Mutating a nanobody against an ARC6/PARC6 family protein

The surface this nanobody covers is part helix and part strand, with charged side chains lying beside aromatic and aliphatic ones. It belongs to an ARC6/PARC6 family protein from Romeriopsis navalis, and the sequence here may be a single domain of that protein.

The target: MNKATAQNVLQFWFAAKKAAFGPSHNTTKLAEILTEPRLSDWRSESIGAKQEALIIAYEHEMEVRAVEVDPDNPDQATITAFVREQRTYTKEDSPIDDRTDELVLNYSVVREAGQWKIKNW

The starting nanobody: DVQLQESGGGLVQAGGSLRLSCAASGSLYSMRYKGWWRQAPGKEREFVARINRFGMSELADSVKGRFTISIDSAENTLALQMNRLKPEDTAVYYCFAESGTEYWGQGTQVTVSS

The predicted pose of the binder on its target:
């Protein structure tokens, strides 16, 4: 795993998150990019949001700062990235709030069947 | 383990304001729930405010319109802005966070004089 691969993994995760909380609440991409324990958590969050007619519009800016591959297991790595996450909340078609978070995150990633997935952060 | 430390409590006259802060040793962004509970003398601990699993604020009916909860992810702090304080808001205020395991602060005293 290099910085370019790590950037693609995180971009795919942000796209999957947008689909899961957008108007369709489409969770099918989550399993392509997440593994347990986060996969079950985020599927449950999307189901709850849909039941409450809640839409979260995400916008992301991201910079991968480091990638550390486990020296004993090439199928495990940590991605350190700066993430700016903007969230706009709409409930029952009315805007109700917005928030912005800026932070440095450490993503634990695993390679399964030739595909990198995010396990935790 | 996440450790939580409250600050900003004190004595204030009715109608006044206070801002409570909670510093955390682990990422609050990653927690499913984070918020504030309070306990008045001789009473059970009660819910005040939280940021829920969707990142939205939820407040107890008794404090809606007067209290605001916020999080600063960069500073990793949780805040409770308390406006138009009443004597019945007198309590020890506890910072709370949860992600499978519950984490509690030691509490900060808020006293509202009439």

Residues are numbered sequentially along each chain, without an antibody numbering scheme. All structures and all gains or losses in binding are computed predictions, and none has been checked by experiment.

At the start, the nanobody's CDR1 loop sets Y29 against the target's strands and R32 against an acidic stretch of helix. CDR2 touches the target through R53, F54, G55 and M56, and framework residue S73 hydrogen bonds to target D101. Each mutant is built on the running best and compared with it.

What does S to Q at position 30, in CDR1, do? Predicted affinity stays about the same. The serine only grazes target R38 and W121, whereas the longer glutamine rests on W121 and hydrogen bonds to its backbone. The extra contacts bring no clear benefit, perhaps because fixing a flexible polar chain in place has its own cost. The starting design remains the running best.

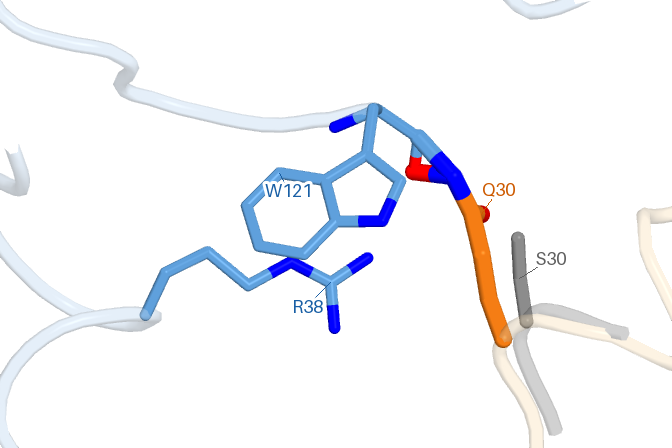
S to Q at position 30 near target R38 and W121, with the old side chain in gray, the new one in orange and the target's residues in blue. In every panel, a dashed line is a polar contact in that particular model; a bond that most other predictions lack is treated as absent in the text.

How about S to A at position 30 together with M to L at position 56, in CDR2? Predicted affinity increases. Alanine lays its methyl group against target W121, which serine hardly reached. Leucine keeps methionine's contacts with target L54, Y89 and I96 and adds D97. Both put nonpolar carbon against largely nonpolar partners, though neither can be credited separately. This mutant becomes the running best, and both mutations carry forward.

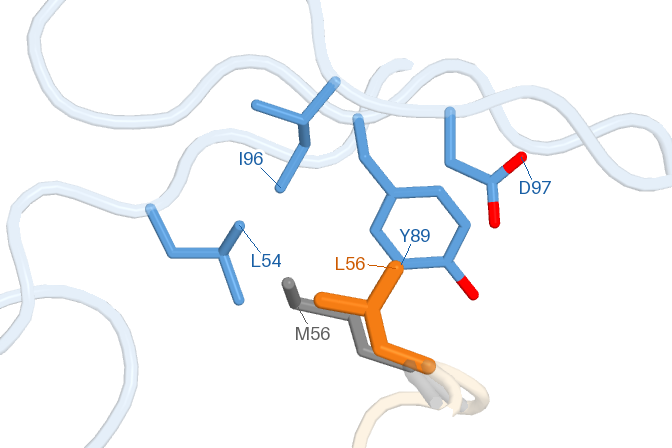
M to L at position 56, with target L54, Y89, I96 and D97.

What follows from R to Y at position 32, in CDR1? Predicted affinity decreases sharply. The arginine forms salt bridges with D41 and E45 on the target's helix, and a neutral tyrosine cannot supply them. The mutant has no reliable modelled placement on the target, so lost charge pairing is an inferred cause. R32 stays.

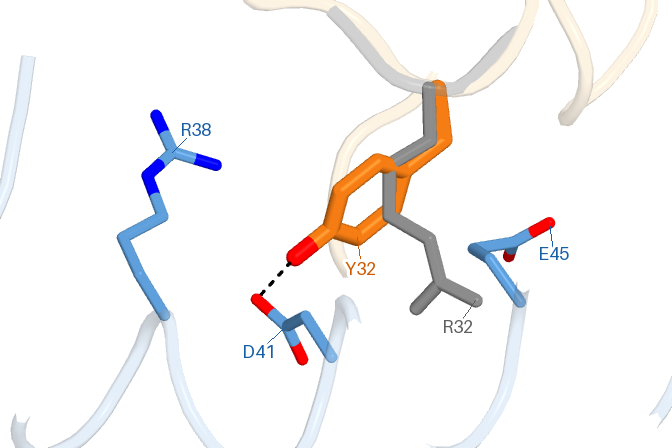
R to Y at position 32, with target R38, D41 and E45.

And G to Y at position 55, in CDR2? This brings a decrease in predicted affinity. In the running best, the glycine lightly brushes target Y89 and R99. How the tyrosine version would sit is uncertain, but a large ring may crowd the spot, or the loop may need a backbone shape that glycine adopts more easily. The glycine is kept.

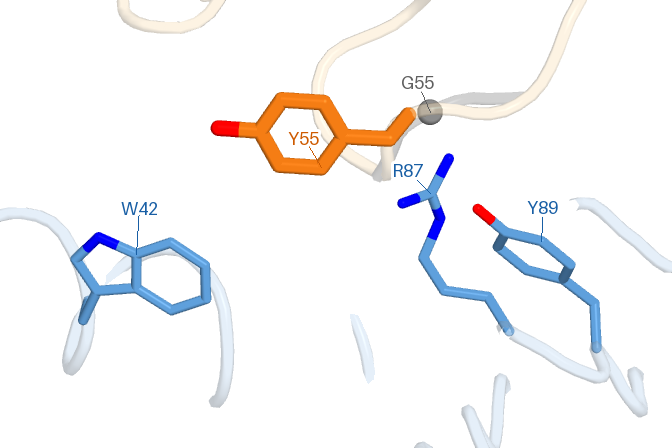
G to Y at position 55, with target W42, R87 and Y89.

What happens with Y to A at position 29, in CDR1, plus L to D at position 56? Predicted affinity decreases by a wide margin, and no convincing complex emerges. The nanobody's Y29 hydrogen bonds to target E85 and lies against E85, L103 and L105, reach that alanine lacks. Aspartate brings a negative charge to a mostly greasy patch bordered by the target's own D97. Either mutation could be responsible, and neither is retained.

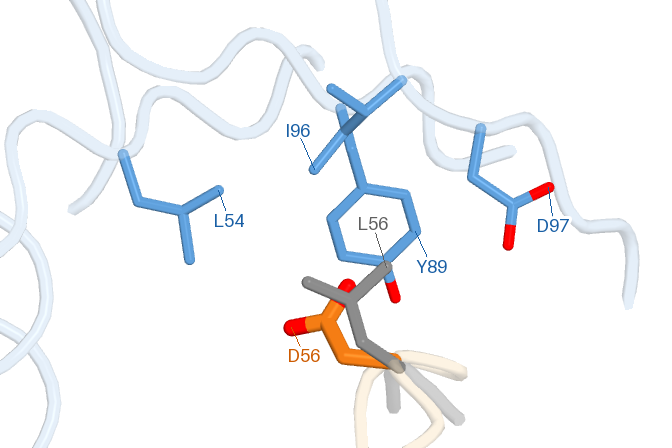
L to D at position 56, laid onto the earlier design's pose, with target L54, Y89, I96 and D97.

What about Y to S at position 29 alone? The result is a large decrease in predicted affinity, with the binding geometry unresolved. Serine has a hydroxyl, as tyrosine does, but holds it close to the backbone. It probably cannot reach target E85, and it has no ring to cover L103 and L105.

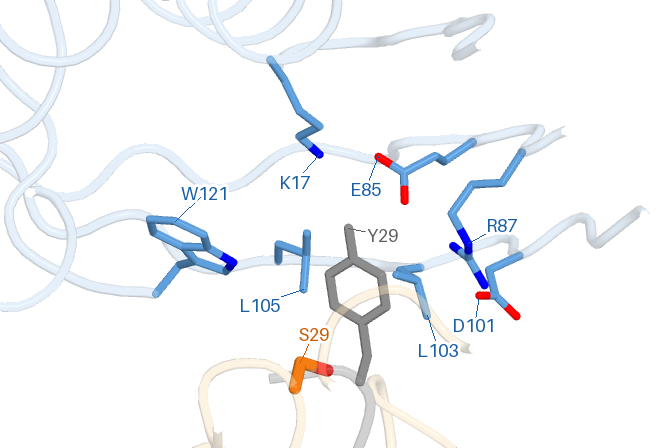
Y to S at position 29, with target residues including E85, L103 and L105.

How does Y to I at position 29 fare? Predicted affinity again decreases steeply. Isoleucine is a chemical match for the target's L103 and L105, but it is shorter than tyrosine and cannot hydrogen bond to E85. No dependable model shows where it would go, though the result suggests that greasiness is not enough here. Y29 remains.

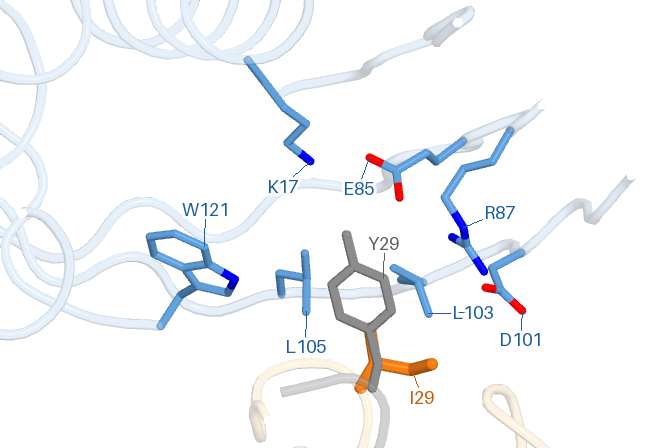
Y to I at position 29, beside target E85, L103, L105 and their neighbors.

What comes of R to N at position 32? Predicted affinity decreases, although less severely than with tyrosine. Asparagine is polar but short and uncharged, so it cannot replace the salt bridges to target D41 and E45, and the mutant's position is uncertain. Both replacements point to a preference for a long, positive side chain.

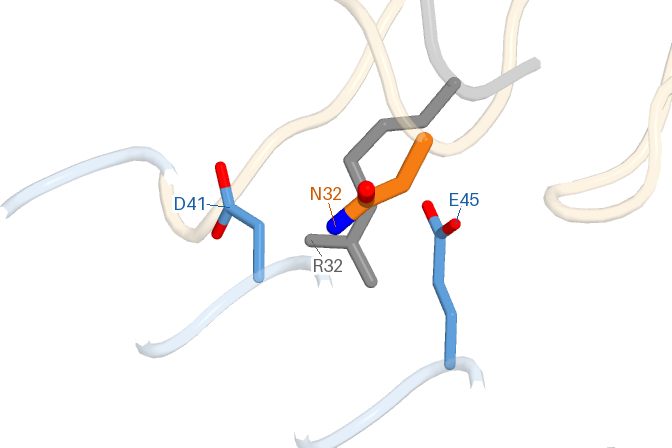
R to N at position 32, with target D41 and E45.

What is the effect of L to S at position 56? There is a marked decrease in predicted affinity. The leucine nestles against target L54, Y89, I96 and D97, and a small polar serine would likely leave much of that surface bare. This is an inference, since the mutant cannot be placed with confidence.

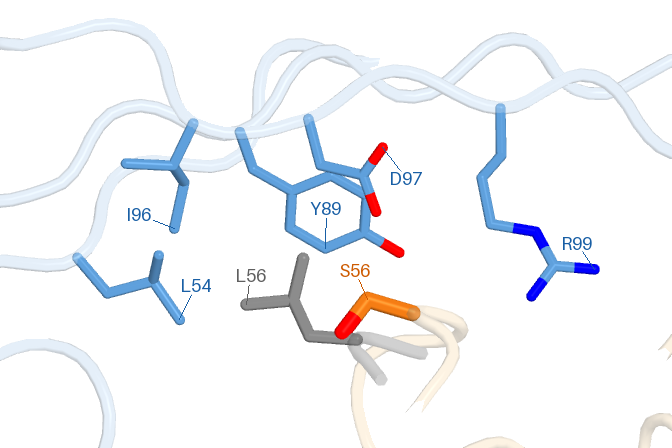
L to S at position 56, with target L54, Y89, I96, D97 and R99.

And L to V at position 56? Predicted affinity decreases greatly here too, without a trustworthy bound structure. Valine is hydrophobic, but it is a carbon shorter than leucine and branches next to the backbone. It may fall short of target L54, Y89 and I96, which both leucine and methionine reach. L56 is kept.

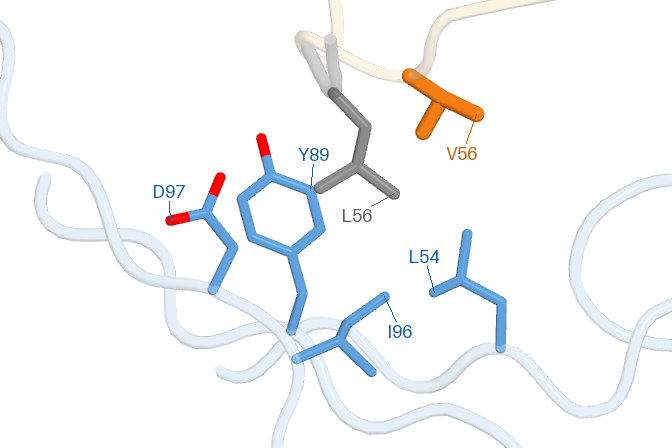
L to V at position 56, with target L54, Y89, I96 and D97.

What does A to G at position 30 change? Predicted affinity decreases. Glycine makes a backbone hydrogen bond to target R38 but gives up alanine's contact with W121. Other contacts go too: the nanobody's Y29 stops packing against target E85, its F54 leaves target E45, and its S73 loses the hydrogen bond to target D101. Having a side chain here may help steady the whole interface, so A30 stays.

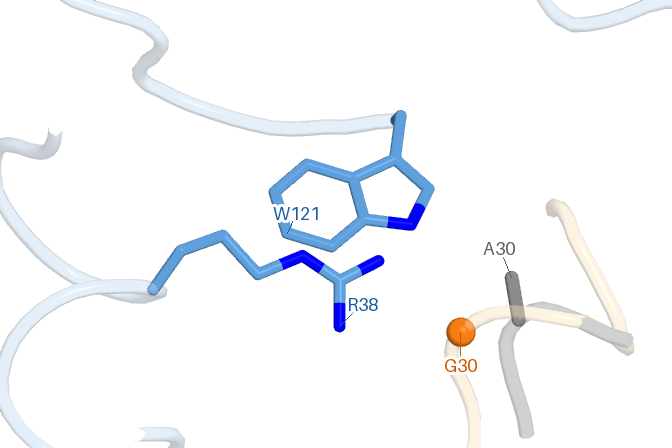
A to G at position 30, with target R38 and W121.

What about Y to M at position 29 with S to P at position 99, in CDR3? The pair decreases predicted affinity substantially and leaves the docking in doubt. Methionine lacks the ring and hydroxyl that tyrosine presents to target E85, L103 and L105. The nanobody's S99 only skims target R38, but proline could reshape its loop. The two effects cannot be separated, and the running best is unchanged.

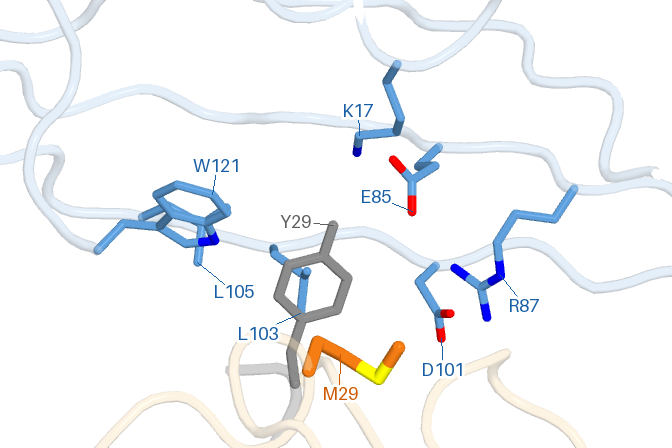
Y to M at position 29, with target E85, L103, L105 and nearby residues.

How do Y to K at position 29 and L to W at position 56 behave together? Predicted affinity decreases heavily. Lysine could in principle pair with target E85, but it would make a poor cover for L103 and L105. Tryptophan is far bulkier than the leucine lying against target L54, Y89 and I96. With two mutations and no credible structure, the cause stays open, and both are dropped.

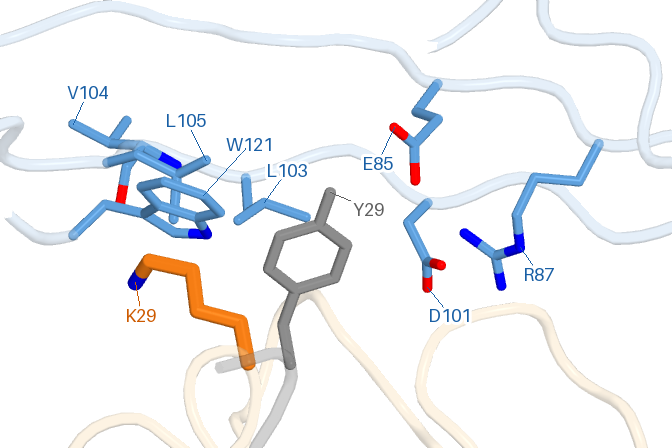
Y to K at position 29, laid onto the earlier design's pose, with target residues including E85, L103 and L105.

What does F to M at position 54, in CDR2, do? A steep decrease in predicted affinity follows. The phenylalanine sits among target F21, E45, G48, A49, L54 and I56, spanning helix and strand, while its backbone hydrogen bonds to Y89. The mutant's arrangement is unclear, but a slim, flexible methionine probably fills this site less well than a flat ring. The nanobody keeps F54.

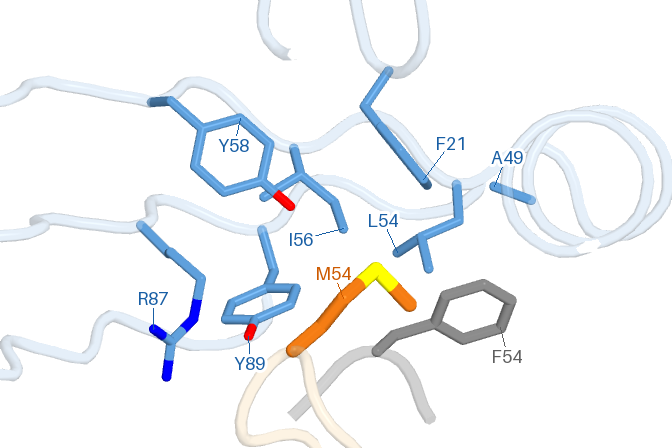
F to M at position 54, laid onto the earlier design's pose, with target residues including F21, A49, L54 and I56.

What about L to W at position 56 by itself? Predicted affinity decreases drastically, so this mutation is harmful even with Y29 intact. No firm model results, but the double ring may be too big for the space by target L54, Y89 and I96. Together with serine and valine, it suggests a narrow range of acceptable sizes.

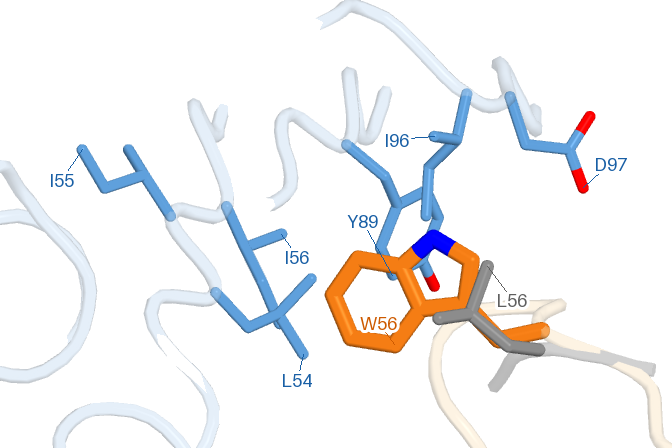
L to W at position 56, laid onto the earlier design's pose, with target residues including L54, Y89 and I96.

What happens when R to K at position 53, in CDR2, joins L to F at position 56? Predicted affinity shows a large decrease, and the complex is poorly defined. The arginine leans on target E45, and lysine keeps its charge while losing its flat end group. Phenylalanine may crowd leucine's place by target Y89 and I96, as tryptophan seems to. Neither mutation is isolated, and neither carries forward.

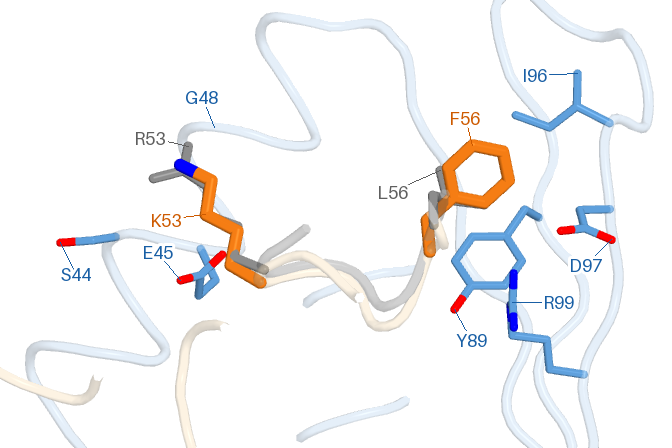
R to K at position 53 and L to F at position 56, with target residues including E45, Y89 and I96.

And R to F at position 53? Predicted affinity increases strongly. The arginine starts out salt bridged to target E45, but in the running best it merely packs there. Phenylalanine keeps that packing and adds target W42, so an aromatic partner appears to be worth more than a charge. Elsewhere, the nanobody's Y29 gains contact with target W121, and its R32 packs against D41 while losing the salt bridge to E45. This mutant is the new running best.

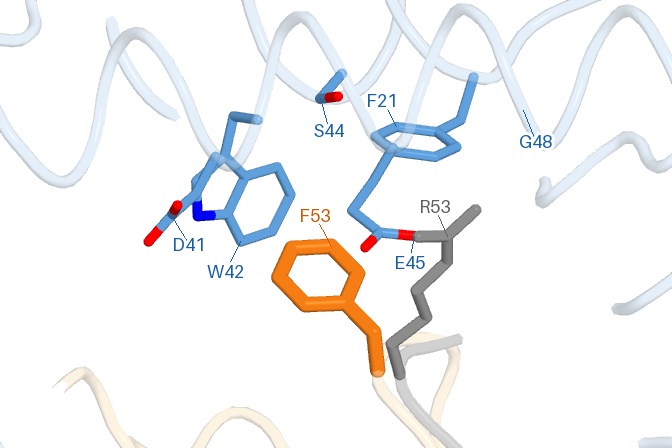
R to F at position 53, with target W42, E45 and surrounding residues.

What does Y to L at position 29 do with F53 in place? Predicted affinity decreases sharply. The tyrosine now hydrogen bonds to target K17 and E85 and packs against E85, D101, L103, L105 and W121. Leucine, which yields no settled bound structure, lacks both the hydroxyl and the broad face that presumably serve those partners. The tyrosine stays.

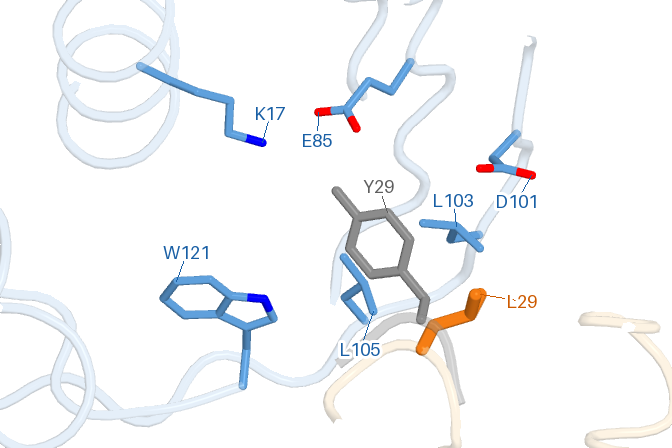
Y to L at position 29, with target K17, E85, D101, L103, L105 and W121.

The overall best design carries S to A at position 30, R to F at position 53 and M to L at position 56. Its predicted affinity is far higher than the starting nanobody's, and its interface is modelled with moderate confidence.

Its sequence: DVQLQESGGGLVQAGGSLRLSCAASGSLYAMRYKGWWRQAPGKEREFVARINFFGLSELADSVKGRFTISIDSAENTLALQMNRLKPEDTAVYYCFAESGTEYWGQGTQVTVSS

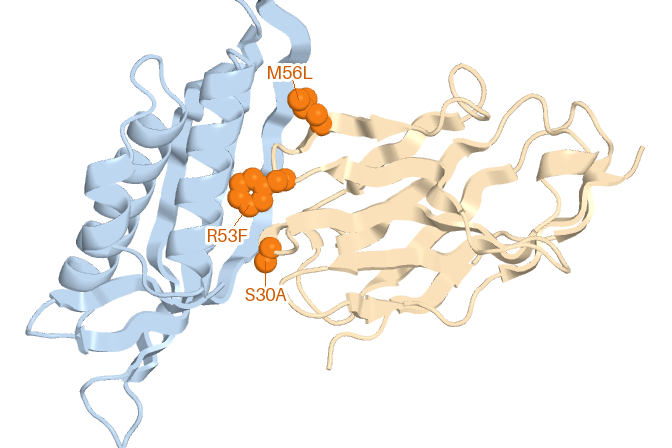
The whole final complex, with the target in pale blue, the nanobody in pale orange and the side chains that differ from the start as orange spheres.

For this target, the predictions favor aromatic rings at three nanobody positions. Tyrosine at 29 covers target L103, L105 and W121 while hydrogen bonding to K17 and E85. Phenylalanine at 53 meets target W42 and E45, and phenylalanine at 54 fits among target F21, A49, L54 and I56. Around them, the predictions favor arginine at 32 to pair with target D41, alanine at 30 against W121, glycine at 55 with its backbone bonded to R99, and a mid-sized hydrophobic residue such as leucine at 56 against Y89. They argue against giving up the ring at 29 or 54, neutralizing 32, putting glycine at 30, adding bulk at 55, or making 56 either smaller or much larger.